# Antibody Fv design against adenine phosphoribosyltransferase

Target, adenine phosphoribosyltransferase from Actinomycetes: MSGPVGDAGAEVAATVSTGMRDVQDFPLPGVLFKDISPLLADPQAFGMAVRALADAARAAGGVDLVSGVEARGFVLAAALANELNCGLVLVRKAGKLPPPTVTREYQLEYGTAVLEVPLGVLDGRRVYVVDDVLATGGTLAAATQLLTEAGAEISGTGVLLEIGFLNGRAALSGLSGSSGPRVTALLRV

Starting Fv, numbered sequentially along each chain: VH: EVKLEESGGGLVQPGGSMKLSCVASGFTFSKIFMNWVRQSPEKGLDWVAEINPKEDNSVTHYAESVKGRFTISRDDSKNSVYLQMNNLRPEDTGIYYCTPGFGPYAYWGQGTLVTVSA VL: DVVMTQTPLSLPVSLGDQASISCRSSQSVVGISGSNGLHWFLQKPGQSPKLLIYKASNRASGVPERFSGSGSGTDFTLKISRVEAEDLGVYFCSQTAKLPYTFGGGTKLEIK

Predicted structure:
Amino acid sequence: MSGPVGDAGAEVAATVSTGMRDVQDFPLPGVLFKDISPLLADPQAFGMAVRALADAARAAGGVDLVSGVEARGFVLAAALANELNCGLVLVRKAGKLPPPTVTREYQLEYGTAVLEVPLGVLDGRRVYVVDDVLATGGTLAAATQLLTEAGAEISGTGVLLEIGFLNGRAALSGLSGSSGPRVTALLRV
Amino acid sequence: EVKLEESGGGLVQPGGSMKLSCVASGFTFSKIFMNWVRQSPEKGLDWVAEINPKEDNSVTHYAESVKGRFTISRDDSKNSVYLQMNNLRPEDTGIYYCTPGFGPYAYWGQGTLVTVSA
Amino acid sequence: DVVMTQTPLSLPVSLGDQASISCRSSQSVVGISGSNGLHWFLQKPGQSPKLLIYKASNRASGVPERFSGSGSGTDFTLKISRVEAEDLGVYFCSQTAKLPYTFGGGTKLEIK
């Protein structure tokens, strides 16, 4: 009777679970990569995931912009922004956005990442952040901090999959303190 | 299995130049941050430079002591990372290692010795 | 720069003893994800460093259970519960939380 668990109910969790493919030892030995291509290619699964994230975003309060981190977060963010009838802002690796930008270096597990967002479009805007997988939370924490430094109010964070033993949810809570933005994961493993 | 093989070291006079190479295998090289770290009896282990994957725009970072003199680069088609060293100083003497980024994937080659003799 | 200070510099032991090595950083090495960017390595004479412990407390693949790491923020400890001959060498801590990445000066574990 135990089935997939997630923040948007068992049916959504099961749909996300069947839409992912495990790729062992990519890109390094010991890493299990979660490939979301099957979910993206299935219109019913993809649509259900986007609607579930939209419900979570609406529950978090008003949303002016959706933000995603390149590259797979862009796909989800664009679909969600369209579903919510709101705007989109991209978090990119440094050098990929035209100036002016807000740019910050972040120490991730594998090295120093440099992320940036456009200057001047985020001031006072309520932003919902999405990505495909919440693992250690380093990339999402960096993106959330960068958006906040650029003037955004973070309304919440949504992901398709949370890998629970990597404690990524705690990384996002640490940035926001005890009253931080809600984290929604459609599937938790 | 992960393998790293450094080469290109040797004896050089102060002010000289040298290029180190490292060939890697056993992982998806194009996705991985690569580093040079050196070791000497006087200074111990000393981080030199880092280069990001191509998808991260191959961003580079350098220790202050080598900035402007050393250039890290990569060629993903050859699974290789390089360190061009110019205007060498005696304090650059040491064993140079290439290594994938710090953290759970800290594999080291055998190193290549650079001797800058005044 | 984050300065990494190891103590002791030399640690003579008998086989079977417990050993404890300290690493202290001049600034917090807690990274953006909330984890400690502090790692431990062993280097034997004539060899490259080998990773033992990453993110303060996680054993790398193939590392015996007699090795354990603890600590948070600025104060870290590596413990070896029963020293074996293969454990002898120089131990280094390093941090990857802030550029430039830095290393401790090393602790030589040697037979009395």

All structures and binding changes described here are computed predictions, not measurements.

1. After VH p.Asn57Asp, VH p.Phe102Met and VL p.Ile32Glu, predicted binding deteriorates relative to the starting design. VL Ile32 in CDR-L1 packs against target Tyr106 and helix residues Gly138, Ala141 and Ala142. Glutamate gains a salt bridge to target Arg104 but leaves the helix, whose nonpolar surface probably suits isoleucine better. VH Asp57 loses a hydrogen bond to the target Ala94 backbone, and VH Met102 makes no lasting contact.

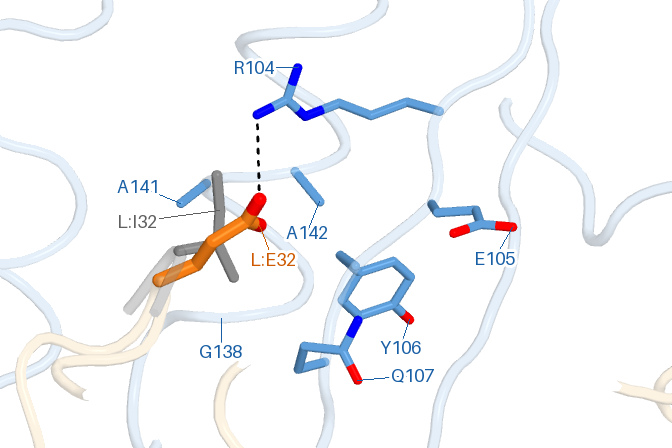
VL p.Ile32Glu near target Arg104, Tyr106 and Ala141, with the old side chain gray, the new one orange and target residues blue. Each close-up shows one of several predicted models, with close polar atoms joined by dashes; some don't hold up in repeat predictions, and the text doesn't count them.

2. The mutant with VH p.Tyr105Phe and VL p.Ser33Phe is predicted to perform far worse than the starting design. Originally, VH Tyr105 rests against target Leu28, Val31 and Tyr110, while VL Ser33 grazes target Thr136 to Gly138. The mutant has no reliably modelled pose, so contacts cannot explain the loss.

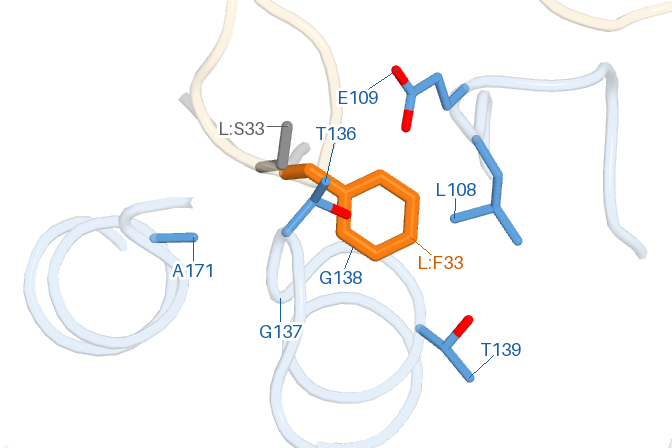
VL p.Ser33Phe, overlaid on the earlier pose, near target Glu109, Thr136 and Gly138.

3. With VH p.Phe33Tyr and VL p.Ser33Gln, estimated affinity is far lower than that of the starting design. VH Phe33 originally lies against target Tyr110 and Gly111, but again no dependable pose emerges. This mutant and the previous one both enlarge VL Ser33, suggesting limited room there, although neither isolates that substitution.

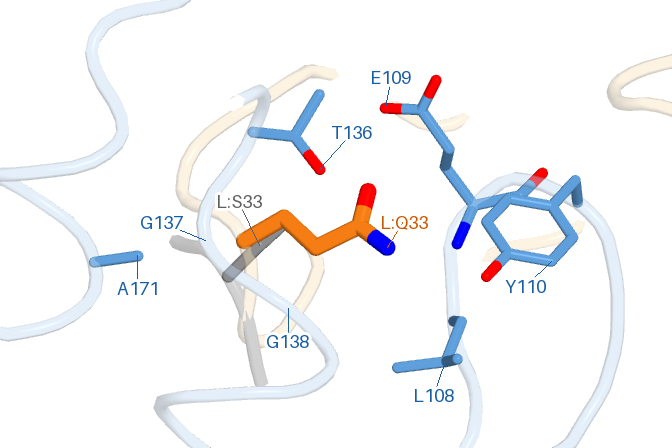
VL p.Ser33Gln near target Glu109, Thr136 and Gly138.

4. VH p.Gly101Tyr with VL p.Gly31Phe produces tighter predicted binding than the starting design. The glycines offer little or no contact, whereas VH Tyr101 in CDR-H3 covers target Glu109, Tyr110 and Gly111, and VL Phe31 meets target Leu108 and Glu109. Burying more of this loop plausibly outweighs the lost salt bridge between VL Lys55 and target Glu109. Both substitutions are carried forward.

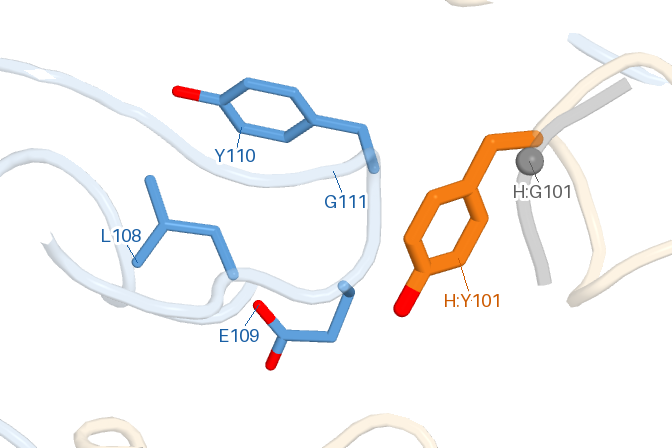
VH p.Gly101Tyr beside target Glu109, Tyr110 and Gly111.

5. After VH p.Lys31Leu and VH p.Phe33His, both in CDR-H1, predicted binding remains comparable to the best design so far. Leucine touches target Phe26 and Pro27 just as lysine does. Histidine preserves the ring's packing and adds hydrogen bonds to the backbone of target Tyr110 and Thr112, perhaps only repaying the cost of burying a polar group. The pair is not adopted here.

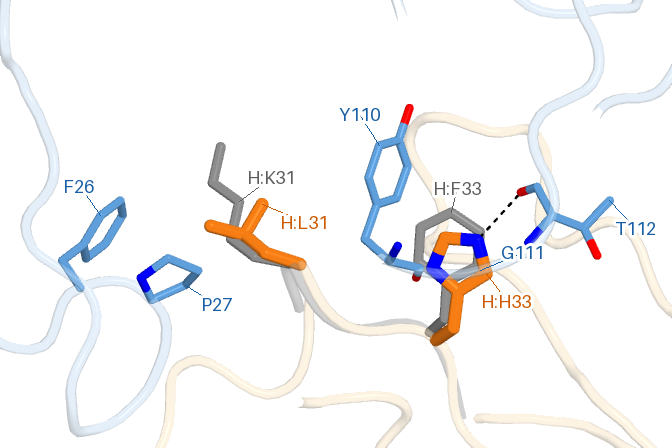
VH p.Phe33His and VH p.Lys31Leu with target Phe26, Pro27, Tyr110 and Thr112.

6. The mutant with VH p.Gly26Ala and VL p.Ser33Asn is expected to perform worse than the best design so far. Asparagine retains serine's hydrogen bond to target Glu109 and adds one to the target Thr136 backbone. VH Ala26, like glycine, only brushes target Pro29, but nearby CDR-H1 residues lose packing against target Phe26 and Pro27, which may explain the decline.

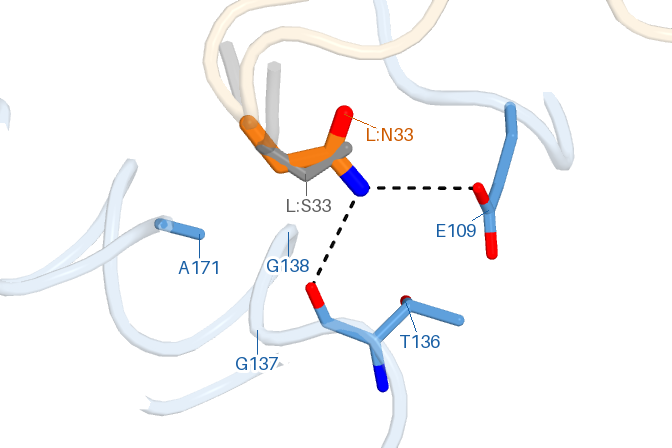
VL p.Ser33Asn near target Glu109, Thr136 and Gly138.

7. With VH p.Asn57Asp and VL p.Ile32Glu, estimated affinity is far lower than that of the best design so far. VH position 57 stays marginal with either residue. VL Glu32 keeps target Tyr106 and Gly138 and reaches Leu108, but gives up Ala141, Ala142 and Leu175. Placing a charge on this hydrophobic patch is the likelier cause.

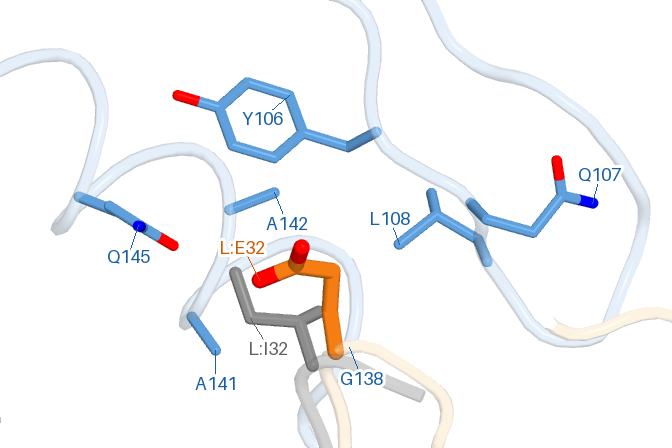
VL p.Ile32Glu near target Tyr106, Gly138, Ala141 and Ala142.

8. VH p.Phe102Asn with VL p.Lys55Arg produces tighter predicted binding than the best design so far. VH Asn102 touches target Leu28, where phenylalanine has no lasting contact, while VL Arg55 remains peripheral to target Glu109. The benefit may be indirect: VH Gly103 now forms a main-chain hydrogen bond with target Glu109, and the VL Thr96 backbone bonds to target Gln107. Both substitutions are kept.

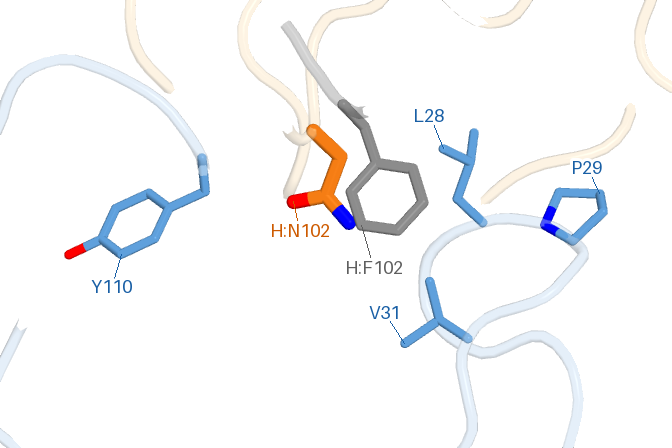
VH p.Phe102Asn near target Leu28, Val31 and Tyr110.

9. After VH p.Asn57Asp and VL p.Phe31Asn, predicted binding deteriorates sharply from the best design so far. The VL Phe31 ring spans target Gln107 to Glu109, a surface the smaller asparagine hardly reaches. In CDR-H2, VH Asp57 cannot donate asparagine's side-chain hydrogen bond, and the bond to the target Ala94 backbone disappears. Either loss could matter.

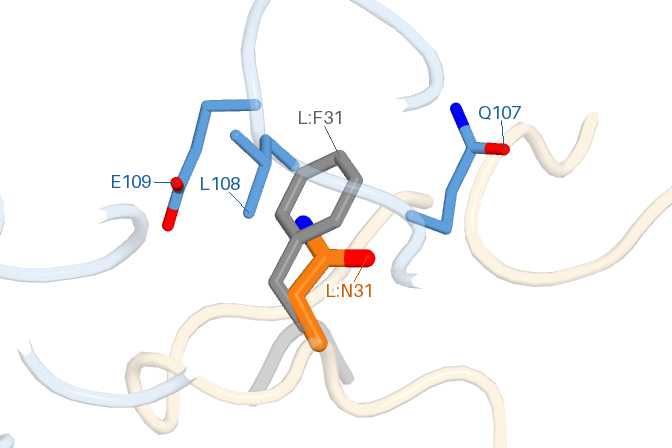
VL p.Phe31Asn beside target Gln107, Leu108 and Glu109.

10. The mutant with VH p.Glu55Arg and VH p.Asn57Trp is predicted to perform far worse than the best design so far. The original residues form hydrogen bonds with target Lys96 and Ala94, respectively. Arginine might be repelled by target Lys93 and Lys96, but without a trustworthy pose this is conjecture.

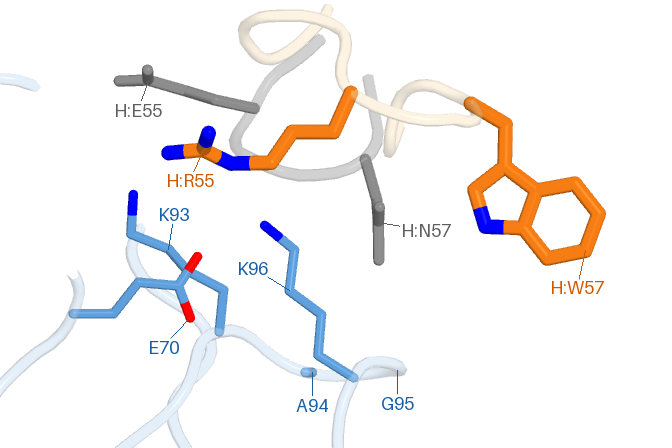
VH p.Asn57Trp and VH p.Glu55Arg, overlaid on the earlier pose, near target Lys93, Ala94 and Lys96.

11. With VH p.Tyr101Val and VL p.Phe31Arg, estimated affinity is lower than that of the best design so far. Valine loses tyrosine's packing on target Glu109 to Gly111 and its hydrogen bond to the Glu109 backbone. VL Arg31 still lies against target Leu108 and gains a salt bridge to target Glu109, which apparently does not compensate.

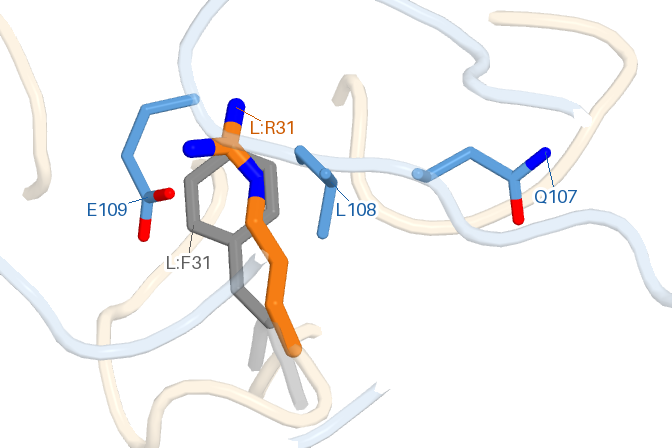
VL p.Phe31Arg beside target Gln107, Leu108 and Glu109.

12. VH p.Asp56Trp, VH p.Asn57Tyr and VL p.Phe31Lys produce predicted binding equivalent to the best design so far. VH Trp56 trades a salt bridge with target Lys93 for packing on Lys93, Leu108, Ala113 and Leu115, and VH Tyr57 hydrogen-bonds to target Glu70. VL Lys31 packs less than phenylalanine but bonds to the target Leu108 backbone, while CDR-H3 loses two bonds to the target Glu109 backbone. Gains and losses seem to cancel, and nothing is retained.

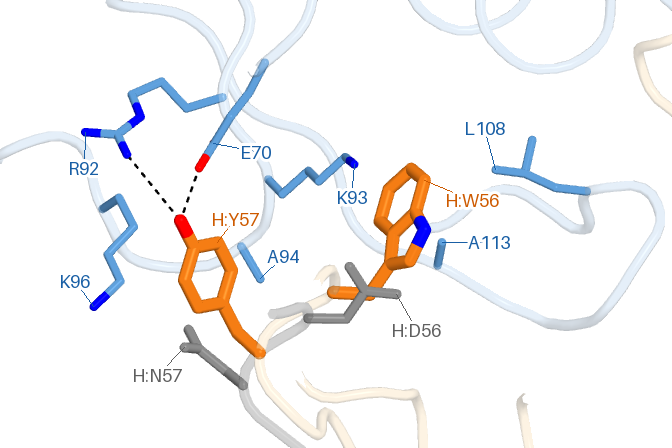
VH p.Asp56Trp and VH p.Asn57Tyr near target Glu70, Lys93, Leu108 and Ala113.

13. After VH p.Lys31Leu, VH p.Phe33His and VH p.Tyr107Phe, predicted binding improves on the best design so far. The first two repeat their contacts from mutant 5. VH Phe107, lacking tyrosine's hydroxyl, extends its packing from target Leu28 to Pro29, and VH Pro100 also meets target Leu28. This nonpolar fit may be decisive, but the background has changed since mutant 5, so credit remains shared. All three are carried forward.

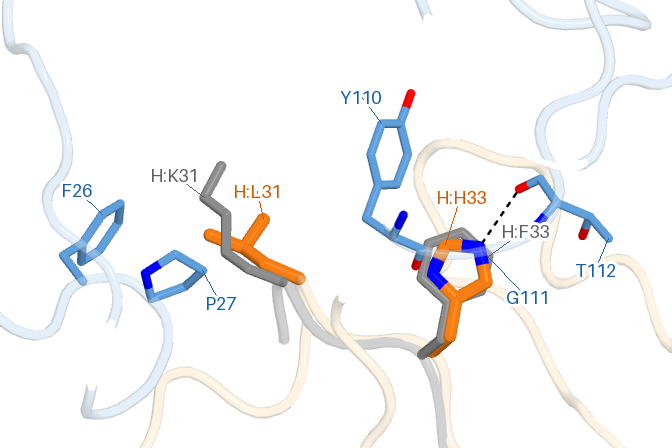
VH p.Phe33His and VH p.Lys31Leu with target Phe26, Pro27, Tyr110 and Thr112.

14. The mutant with VH p.Leu31Asp, VH p.Asn57Asp and VL p.Ile32Glu is expected to perform far worse than the best design so far. VH Asp31 loses target Phe26, though VH Asp57 gains packing on target Ala94. VL Glu32 hydrogen-bonds to target Gln145 but abandons Gly138, Ala141 and Ala142. Carboxylates again appear poorly suited to nonpolar surfaces.

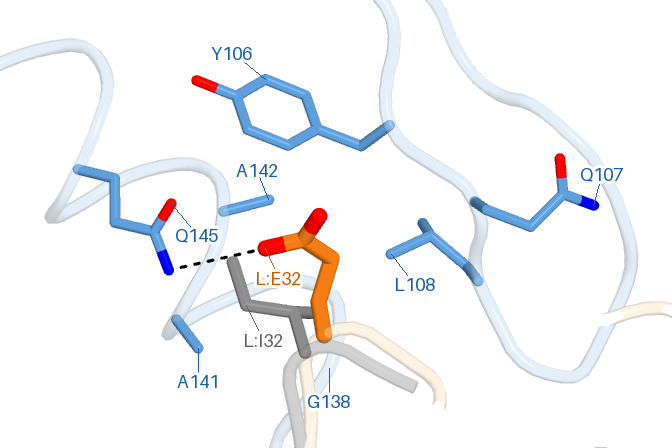
VL p.Ile32Glu near target Tyr106, Ala141, Ala142 and Gln145.

The best design overall is mutant 13, which combines the substitutions of mutants 4, 8 and 13 and is predicted to bind far better than the starting design.

Final sequence: VH: EVKLEESGGGLVQPGGSMKLSCVASGFTFSLIHMNWVRQSPEKGLDWVAEINPKEDNSVTHYAESVKGRFTISRDDSKNSVYLQMNNLRPEDTGIYYCTPYNGPYAFWGQGTLVTVSA VL: DVVMTQTPLSLPVSLGDQASISCRSSQSVVFISGSNGLHWFLQKPGQSPKLLIYRASNRASGVPERFSGSGSGTDFTLKISRVEAEDLGVYFCSQTAKLPYTFGGGTKLEIK

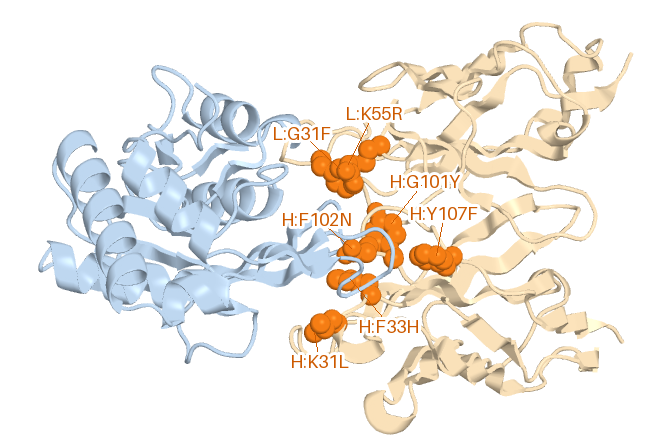
The final complex, with the target pale blue, the binder pale orange and side chains that differ from the start as orange spheres.

The predictions favor a binder that encloses target Gln107 to Thr112, with aromatic rings at VH 101 and VL 31 and hydrogen bonds to the target backbone from VH His33, Tyr101 and Gly103. Target Phe26 to Pro29 suits nonpolar packing from VH Leu31, Pro100 and Phe107, while target Tyr106 and the adjacent helix suit hydrophobic VL Ile32. Serine at VL 33 and asparagine at VH 102 accompany the best result.

The predictions disfavor mutants with larger residues at VL 33, valine at VH 101, arginine at VH 55 paired with tryptophan at VH 57, or acidic residues at VL 32, VH 31 and VH 57. Because every substitution comes with others, these preferences remain inferences.